# Side-chain swaps in a nanobody designed against a DUF2582 winged helix-turn-helix protein

The target was the winged helix-turn-helix protein DUF2582 from Fusobacteriota.

Target sequence: MKYSFEMIGNNAGIIWKTLADKPKQSIVELEKETKLKRDEILLALGWLIKEDKLTYEKIGRGIKFYLK

Starting nanobody (VHH), numbered sequentially along the chain: QVQLVESGGGLVQAGGSLRLSCAASGFTFSRYVMRWYRQAPGKEREWVAAINKSGSSTYYADSVKGRFTISRDNAKNTVYLQMNSLKPEDTAVYYCNVLELLGGLSSVNYWGQGTQVTVSA

Structure prediction before any mutation:
Amino acid sequence: MKYSFEMIGNNAGIIWKTLADKPKQSIVELEKETKLKRDEILLALGWLIKEDKLTYEKIGRGIKFYLK
Amino acid sequence: QVQLVESGGGLVQAGGSLRLSCAASGFTFSRYVMRWYRQAPGKEREWVAAINKSGSSTYYADSVKGRFTISRDNAKNTVYLQMNSLKPEDTAVYYCNVLELLGGLSSVNYWGQGTQVTVSA
Repeated sequence: MKYSFEMIGNNAGIIWKTLADKPKQSIVELEKETKLKRDEILLALGWLIKEDKLTYEKIGRGIKFYLK
Repeated sequence: QVQLVESGGGLVQAGGSLRLSCAASGFTFSRYVMRWYRQAPGKEREWVAAINKSGSSTYYADSVKGRFTISRDNAKNTVYLQMNSLKPEDTAVYYCNVLELLGGLSSVNYWGQGTQVTVSA
């Protein structure tokens, strides 16, 4: 119930718009920008990856996300 | 009709410099984040750099950070990519891009035709 289909879709929209304005973001940076919790961000990123909306760059142990 | 036209590509020796330009028309340029991408033969298109609406914030892929500089002139509807310390690995077609968000996770990418950059050893 905390992670409904509608809430995940809404959070995906928030992440999507954030990356449109700031094209290179880590999960930590997305937490700061969106004030979403890590779990909410991970689910939203999963949604966007499934929709083929994201790409990423692995830099050492870190990952940065960009819109396709 | 959105149009993006890249120019400034060419053949250059490693260590050299090139400045790419992208002339934009058909939309309110100053209201959009502008991006550069590149595509080497046999590889997927990859993001290179981005610049916010005003030009005050710039973003770079790690592979080009410190060597490339993105800039824009909103009065001329033009975005630039200054490429210094070029390496053979930078050889690619370079594309200018703008993303238009339509809502509901719908979006449109507009791409230019690209400009070839070839860096010889």

All structures and binding outcomes described here were computed, and none was measured.

## Design 1: Leu99 to Ile

Swapping the nanobody's Leu99, in CDR3, to Ile left predicted binding about the same. Neither version could be placed on the target with confidence, so there were no contacts to compare. The starting sequence remained the best design so far.

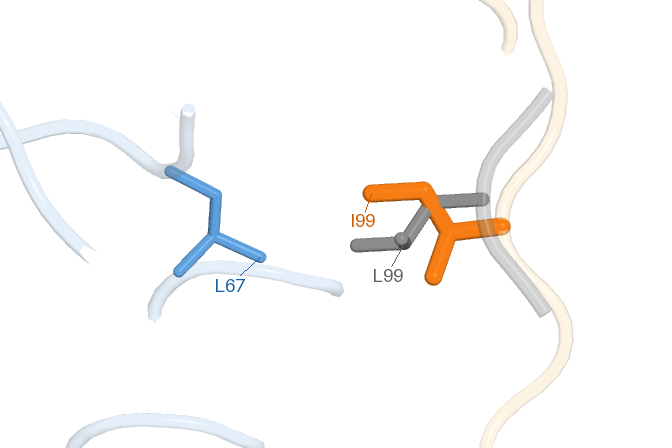
Leu99 to Ile near target Leu67, with the old side chain in gray, the new one in orange and target residues in blue. Here and below, any dashes link polar atoms that lie close in one sampled model; the description keeps to bonds found in a majority of the models.

## Design 2: Leu99 to Lys

With Leu99 changed to Lys, predicted affinity increased. The nanobody now had a well-defined position, in which Lys99 lay against target Leu67 and hydrogen bonded to the backbone of target Lys68. Lysine offers a hydrocarbon stem for packing and a charged tip that donates hydrogen bonds. That tip, absent from both Leu and Ile, probably helped anchor the loop. This became the best design so far.

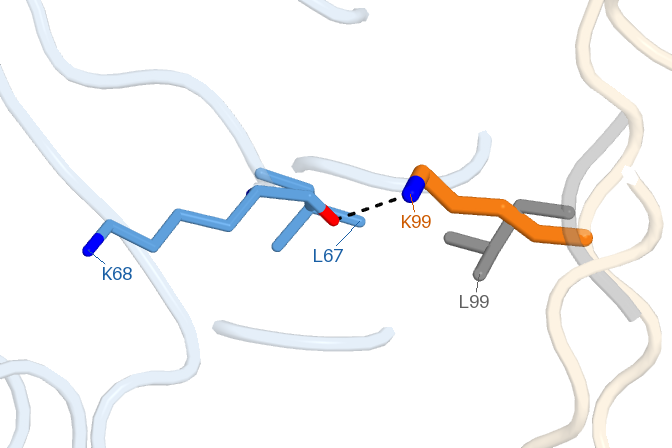
Leu99 to Lys, with target Leu67 and Lys68.

## Design 3: Lys99 to Leu and Leu101 to Ile

Changing Lys99 back to Leu together with Leu101 to Ile, both in CDR3, weakened predicted binding. Previously, Lys99 had engaged target Leu67 and Lys68, and Leu101 had rested on target Trp16 and Lys17. The new design had no reliable placement. Loss of the lysine's hydrogen bond was a plausible cause, although the swaps were not separated, and neither was kept.

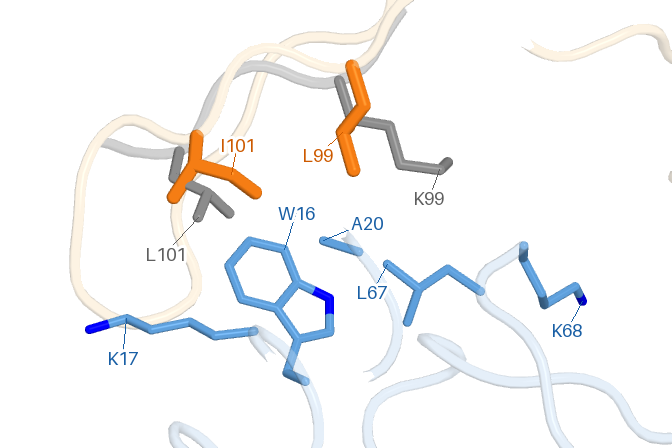
Lys99 to Leu and Leu101 to Ile, with target Trp16, Lys17, Ala20, Leu67 and Lys68.

## Design 4: Ser107 to Trp

The CDR3 swap Ser107 to Trp made little difference in silico. Serine had contacted target Trp16, and the larger indole also reached target Leu48 and Lys53. Elsewhere, nanobody Arg35 gained packing with target Ala20, as did Lys99 with target Trp16, while nanobody Leu105 lost target Ala12. The broader contact brought no clear advantage, and Ser107 stayed.

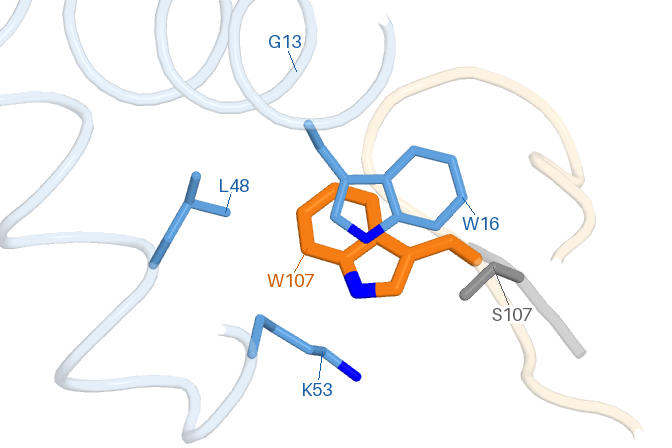
Ser107 to Trp, with target Gly13, Trp16, Leu48 and Lys53.

## Design 5: Lys99 to Ala

Replacing Lys99 with Ala made predicted binding far weaker, and the model no longer settled on a bound arrangement. A methyl group can offer little of the lysine's packing against target Leu67 and cannot hydrogen bond to the Lys68 backbone. This supported a role for the long, polar-tipped side chain, which was retained.

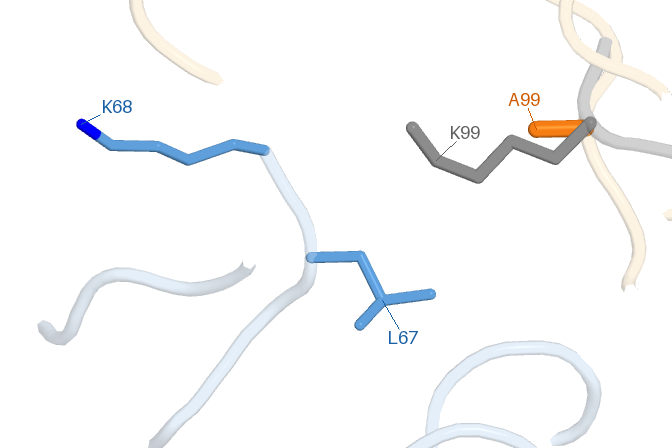
Lys99 to Ala, laid onto the earlier design's pose, with target Leu67 and Lys68.

## Design 6: Ser107 to Phe

Ser107 to Phe performed about as well in silico as the best design so far. The ring kept the serine's contact with target Trp16 and added Gly13, Leu48 and Lys53. As with Trp, nanobody Arg35 and Lys99 picked up target Ala20 and Trp16, respectively, and Leu105 lost target Ala12. The site appeared to accept aromatic bulk without rewarding it, and serine was again kept.

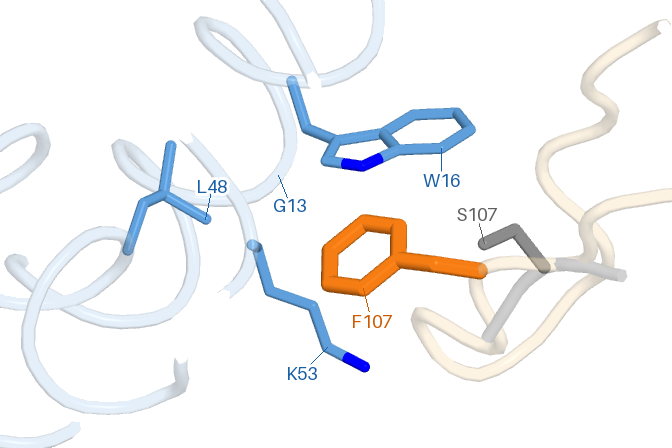
Ser107 to Phe, with target Gly13, Trp16, Leu48 and Lys53.

## Design 7: Lys53 to Arg and Tyr59 to Phe

The paired CDR2 swaps Lys53 to Arg and Tyr59 to Phe underperformed in silico. The nanobody's Lys53 had only grazed target Asp21, while Tyr59 had lain against Pro23 and Lys24 in a target loop. After the swaps, the placement was uncertain. The earlier contacts did not show whether the bulkier cation or the missing hydroxyl was responsible, and both swaps were dropped.

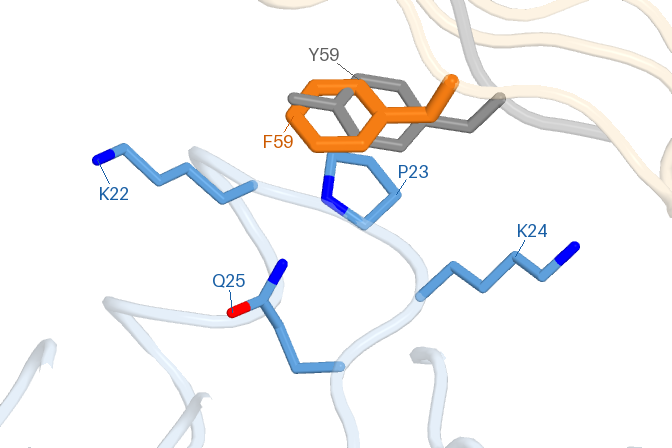
Tyr59 to Phe, with target Lys22, Pro23, Lys24 and Gln25.

## Design 8: Tyr59 to Trp and Leu101 to Ser

Predicted binding was stronger with Tyr59 to Trp in CDR2 and Leu101 to Ser in CDR3. Trp59 covered target Lys22 in addition to Pro23 and Lys24, and a broad indole is well suited to a proline ring flanked by lysine stems. Ser101 kept the leucine's contact with target Trp16 but gave up Lys17. New packing also appeared between nanobody Arg35 and target Ala20, Lys99 and target Trp16, and Leu105 and target Trp47. The gain could not be assigned to either swap alone, and both were carried forward.

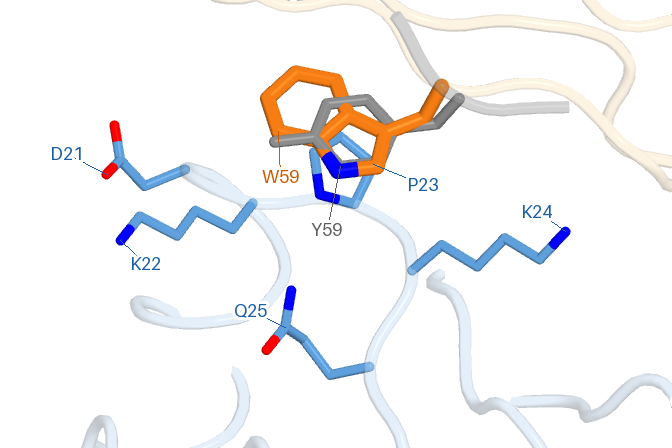
Tyr59 to Trp, with target residues Asp21 through Gln25.

## Design 9: Val33 to Pro and Leu105 to Asn

Combining Val33 to Pro in CDR1 with Leu105 to Asn in CDR3 sharply decreased predicted affinity and left no dependable model of the complex. Val33 had contacted target Asp21. Leu105 had sat against target Ala12, Gly13 and Trp47, with its backbone hydrogen bonded to target Lys53. Proline may have distorted CDR1, or asparagine may have suited that largely nonpolar patch poorly. Neither swap was adopted.

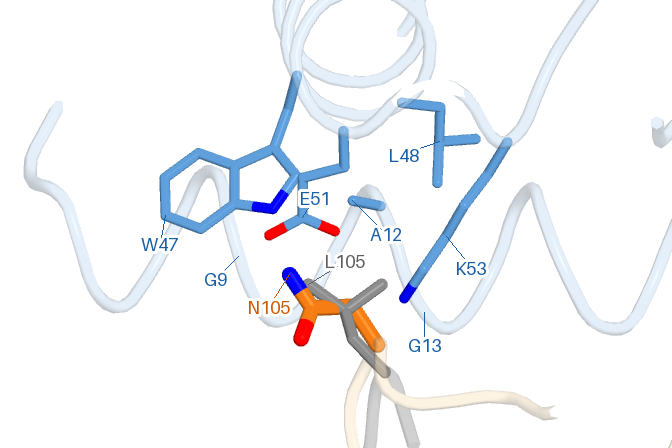
Leu105 to Asn, with target residues including Ala12, Gly13, Trp47 and Lys53.

## Design 10: Lys99 to Leu

Made alone on the best design so far, Lys99 to Leu gave much weaker predicted binding. The lysine had spanned target Trp16 and Leu67 while hydrogen bonding to the Lys68 backbone, and with leucine the nanobody could not be positioned reliably. Since leucine retains nonpolar bulk, the lysine's reach and charged tip were probably what mattered. Lys99 stayed.

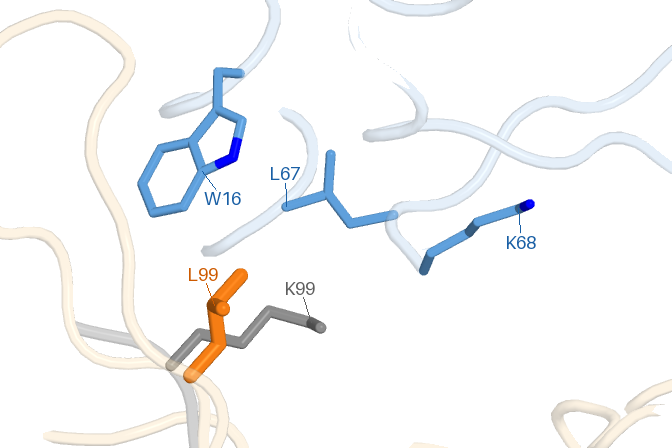
Lys99 to Leu, with target Trp16, Leu67 and Lys68.

## Design 11: Arg35 to Val

The CDR1 swap Arg35 to Val was expected to hurt binding severely. Arginine had hydrogen bonded to the backbone of target Leu19 and Ala20 and lain against Ala20 and Pro23, whereas the valine design had no trustworthy placement. Target Leu19 and Ala20 sit near the end of a helix, where free carbonyls are good partners for a guanidinium group. A short, nonpolar side chain presumably could not replace that anchor, and Arg35 was retained.

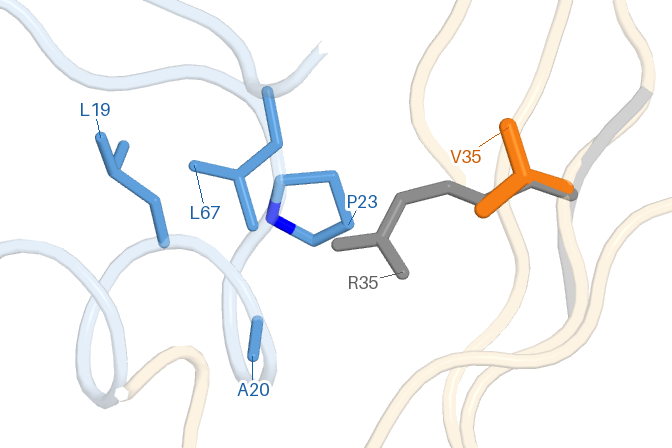
Arg35 to Val, laid onto the earlier design's pose, with target Leu19, Ala20, Pro23 and Leu67.

## Design 12: Ser106 to Thr

Predicted affinity was essentially unchanged by Ser106 to Thr in CDR3. Serine had only brushed target Lys53, and threonine made no consistent contact with the target. The position seemed peripheral to the interface, and the swap was not kept.

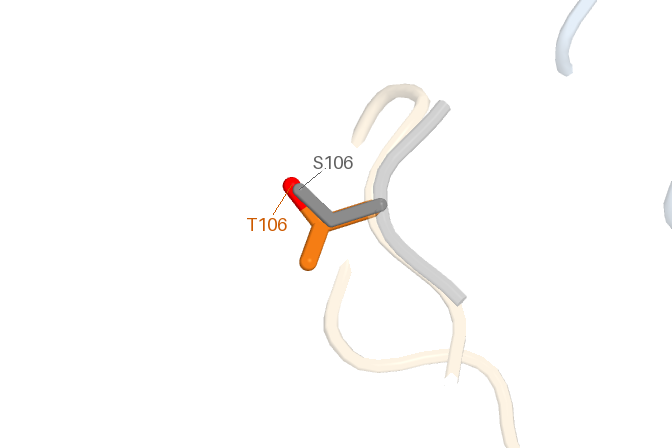
Ser106 to Thr, with no target residue close enough to be drawn.

## Design 13: Val33 to Asn

With Val33 swapped to Asn, predicted binding was far weaker and the bound position became uncertain. Valine had rested against target Asp21, yet a polar side chain beside that acidic residue did not help. Valine's compact, branched shape may have supported the local fold or the fit against the target, though its modest contact did not explain so large a loss. Val33 remained.

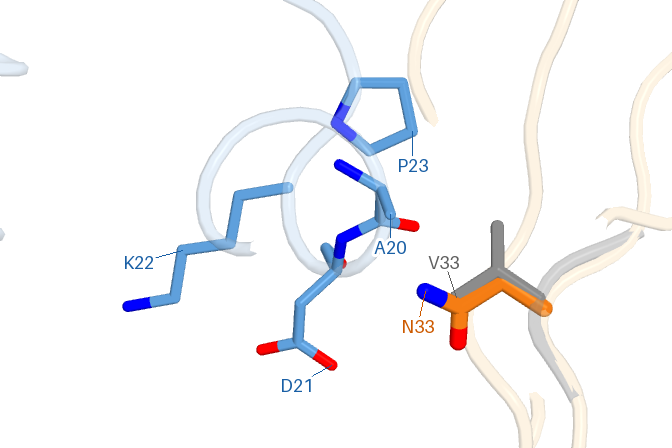
Val33 to Asn, laid onto the earlier design's pose, with target Ala20, Asp21, Lys22 and Pro23.

## Design 14: Leu105 to Thr

The swap Leu105 to Thr outperformed the best design so far in silico. Threonine kept the contact with target Ala12 and the backbone hydrogen bond to target Lys53. It exchanged packing on target Gly13 and Trp47 for Leu48 and added a hydrogen bond to target Glu51, while nanobody Arg35 lost its packing with target Ala20. A methyl group paired with a hydroxyl probably suited this boundary between nonpolar and charged surface. Thr105 was carried forward.

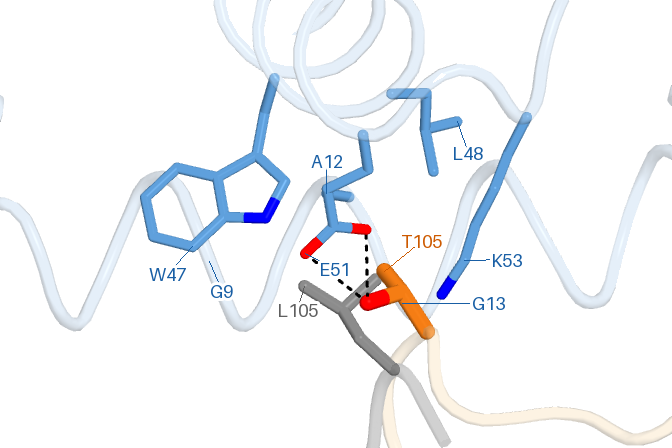
Leu105 to Thr, with target residues including Ala12, Trp47, Leu48, Glu51 and Lys53.

## Design 15: Gly104 to Ser

Changing Gly104 to Ser in CDR3 caused a large decrease in predicted affinity. Glycine had skimmed target Gly13, and serine added only faint contact with target Gly9 and Asn10. Although nanobody Arg35 regained target Ala20, Ser101 lost target Trp16, and Thr105 lost target Ala12 and Leu48. These losses suggested that even a small side chain displaced the loop, either by crowding the target or by disfavoring a backbone shape open to glycine. Gly104 was kept.

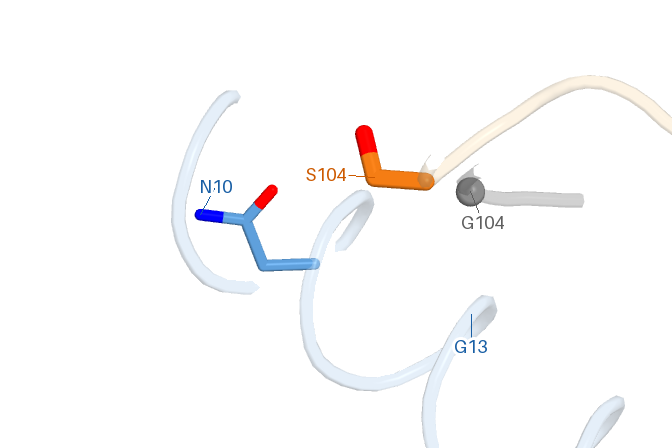
Gly104 to Ser, with target Asn10 and Gly13.

## Design 16: Ala50 to Gly

Ala50 to Gly, in CDR2, was expected to help binding. Alanine had pressed against target Pro23, which glycine only just reached. However, nanobody Val33 and framework Trp47 both gained packing with that proline, and Arg35 recovered its packing with target Ala20. Removing the methyl group probably let the target loop settle more closely among the surrounding side chains. The swap was kept.

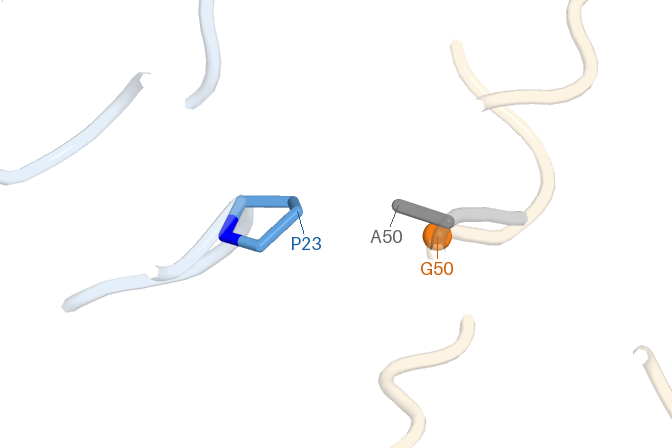
Ala50 to Gly, with target Pro23.

## The final design and the target's preferences

Design 16 was the best overall, with a confidently modelled interface and far stronger predicted binding than the start. It carried Ala50 to Gly, Tyr59 to Trp, Leu99 to Lys, Leu101 to Ser and Leu105 to Thr.

Final sequence: QVQLVESGGGLVQAGGSLRLSCAASGFTFSRYVMRWYRQAPGKEREWVAGINKSGSSTWYADSVKGRFTISRDNAKNTVYLQMNSLKPEDTAVYYCNVKESLGGTSSVNYWGQGTQVTVSA

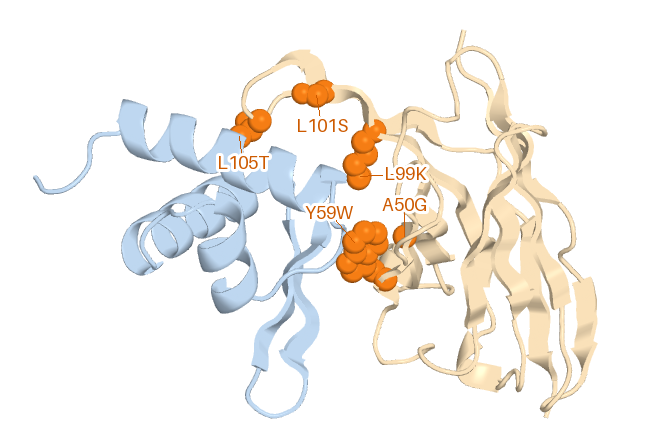
The whole final complex, with the target in pale blue, the nanobody in pale orange and the side chains that differ from the start as orange spheres.

The predictions favored long, positively charged side chains that could reach the target's backbone: Arg35 for target Leu19 and Ala20, and Lys99 for target Lys68. Around target Pro23, they favored a pocket of nanobody Val33, Arg35, Trp47 and Trp59, with Gly50 leaving room. In CDR3, they favored glycine at 104 and threonine at 105, which combined packing with hydrogen bonds to target Glu51 and Lys53. Serines at 101 and 107 sufficed against target Trp16, although Ser101 and Trp59 were only assessed together.

The nanobody's framework also contributed in the final model, at positions that were never varied. Tyr37 hydrogen bonded to the backbone of target Leu67, the Tyr60 backbone hydrogen bonded to target Lys24, and Asp62 formed a salt bridge with that lysine, despite lying near the like-charged target Glu57.

Aromatic bulk at 107 and threonine at 106 offered no predicted benefit. The predictions argued against shorter, nonpolar replacements at 35 or 99, asparagine at 33, and even a side chain as small as serine's at 104.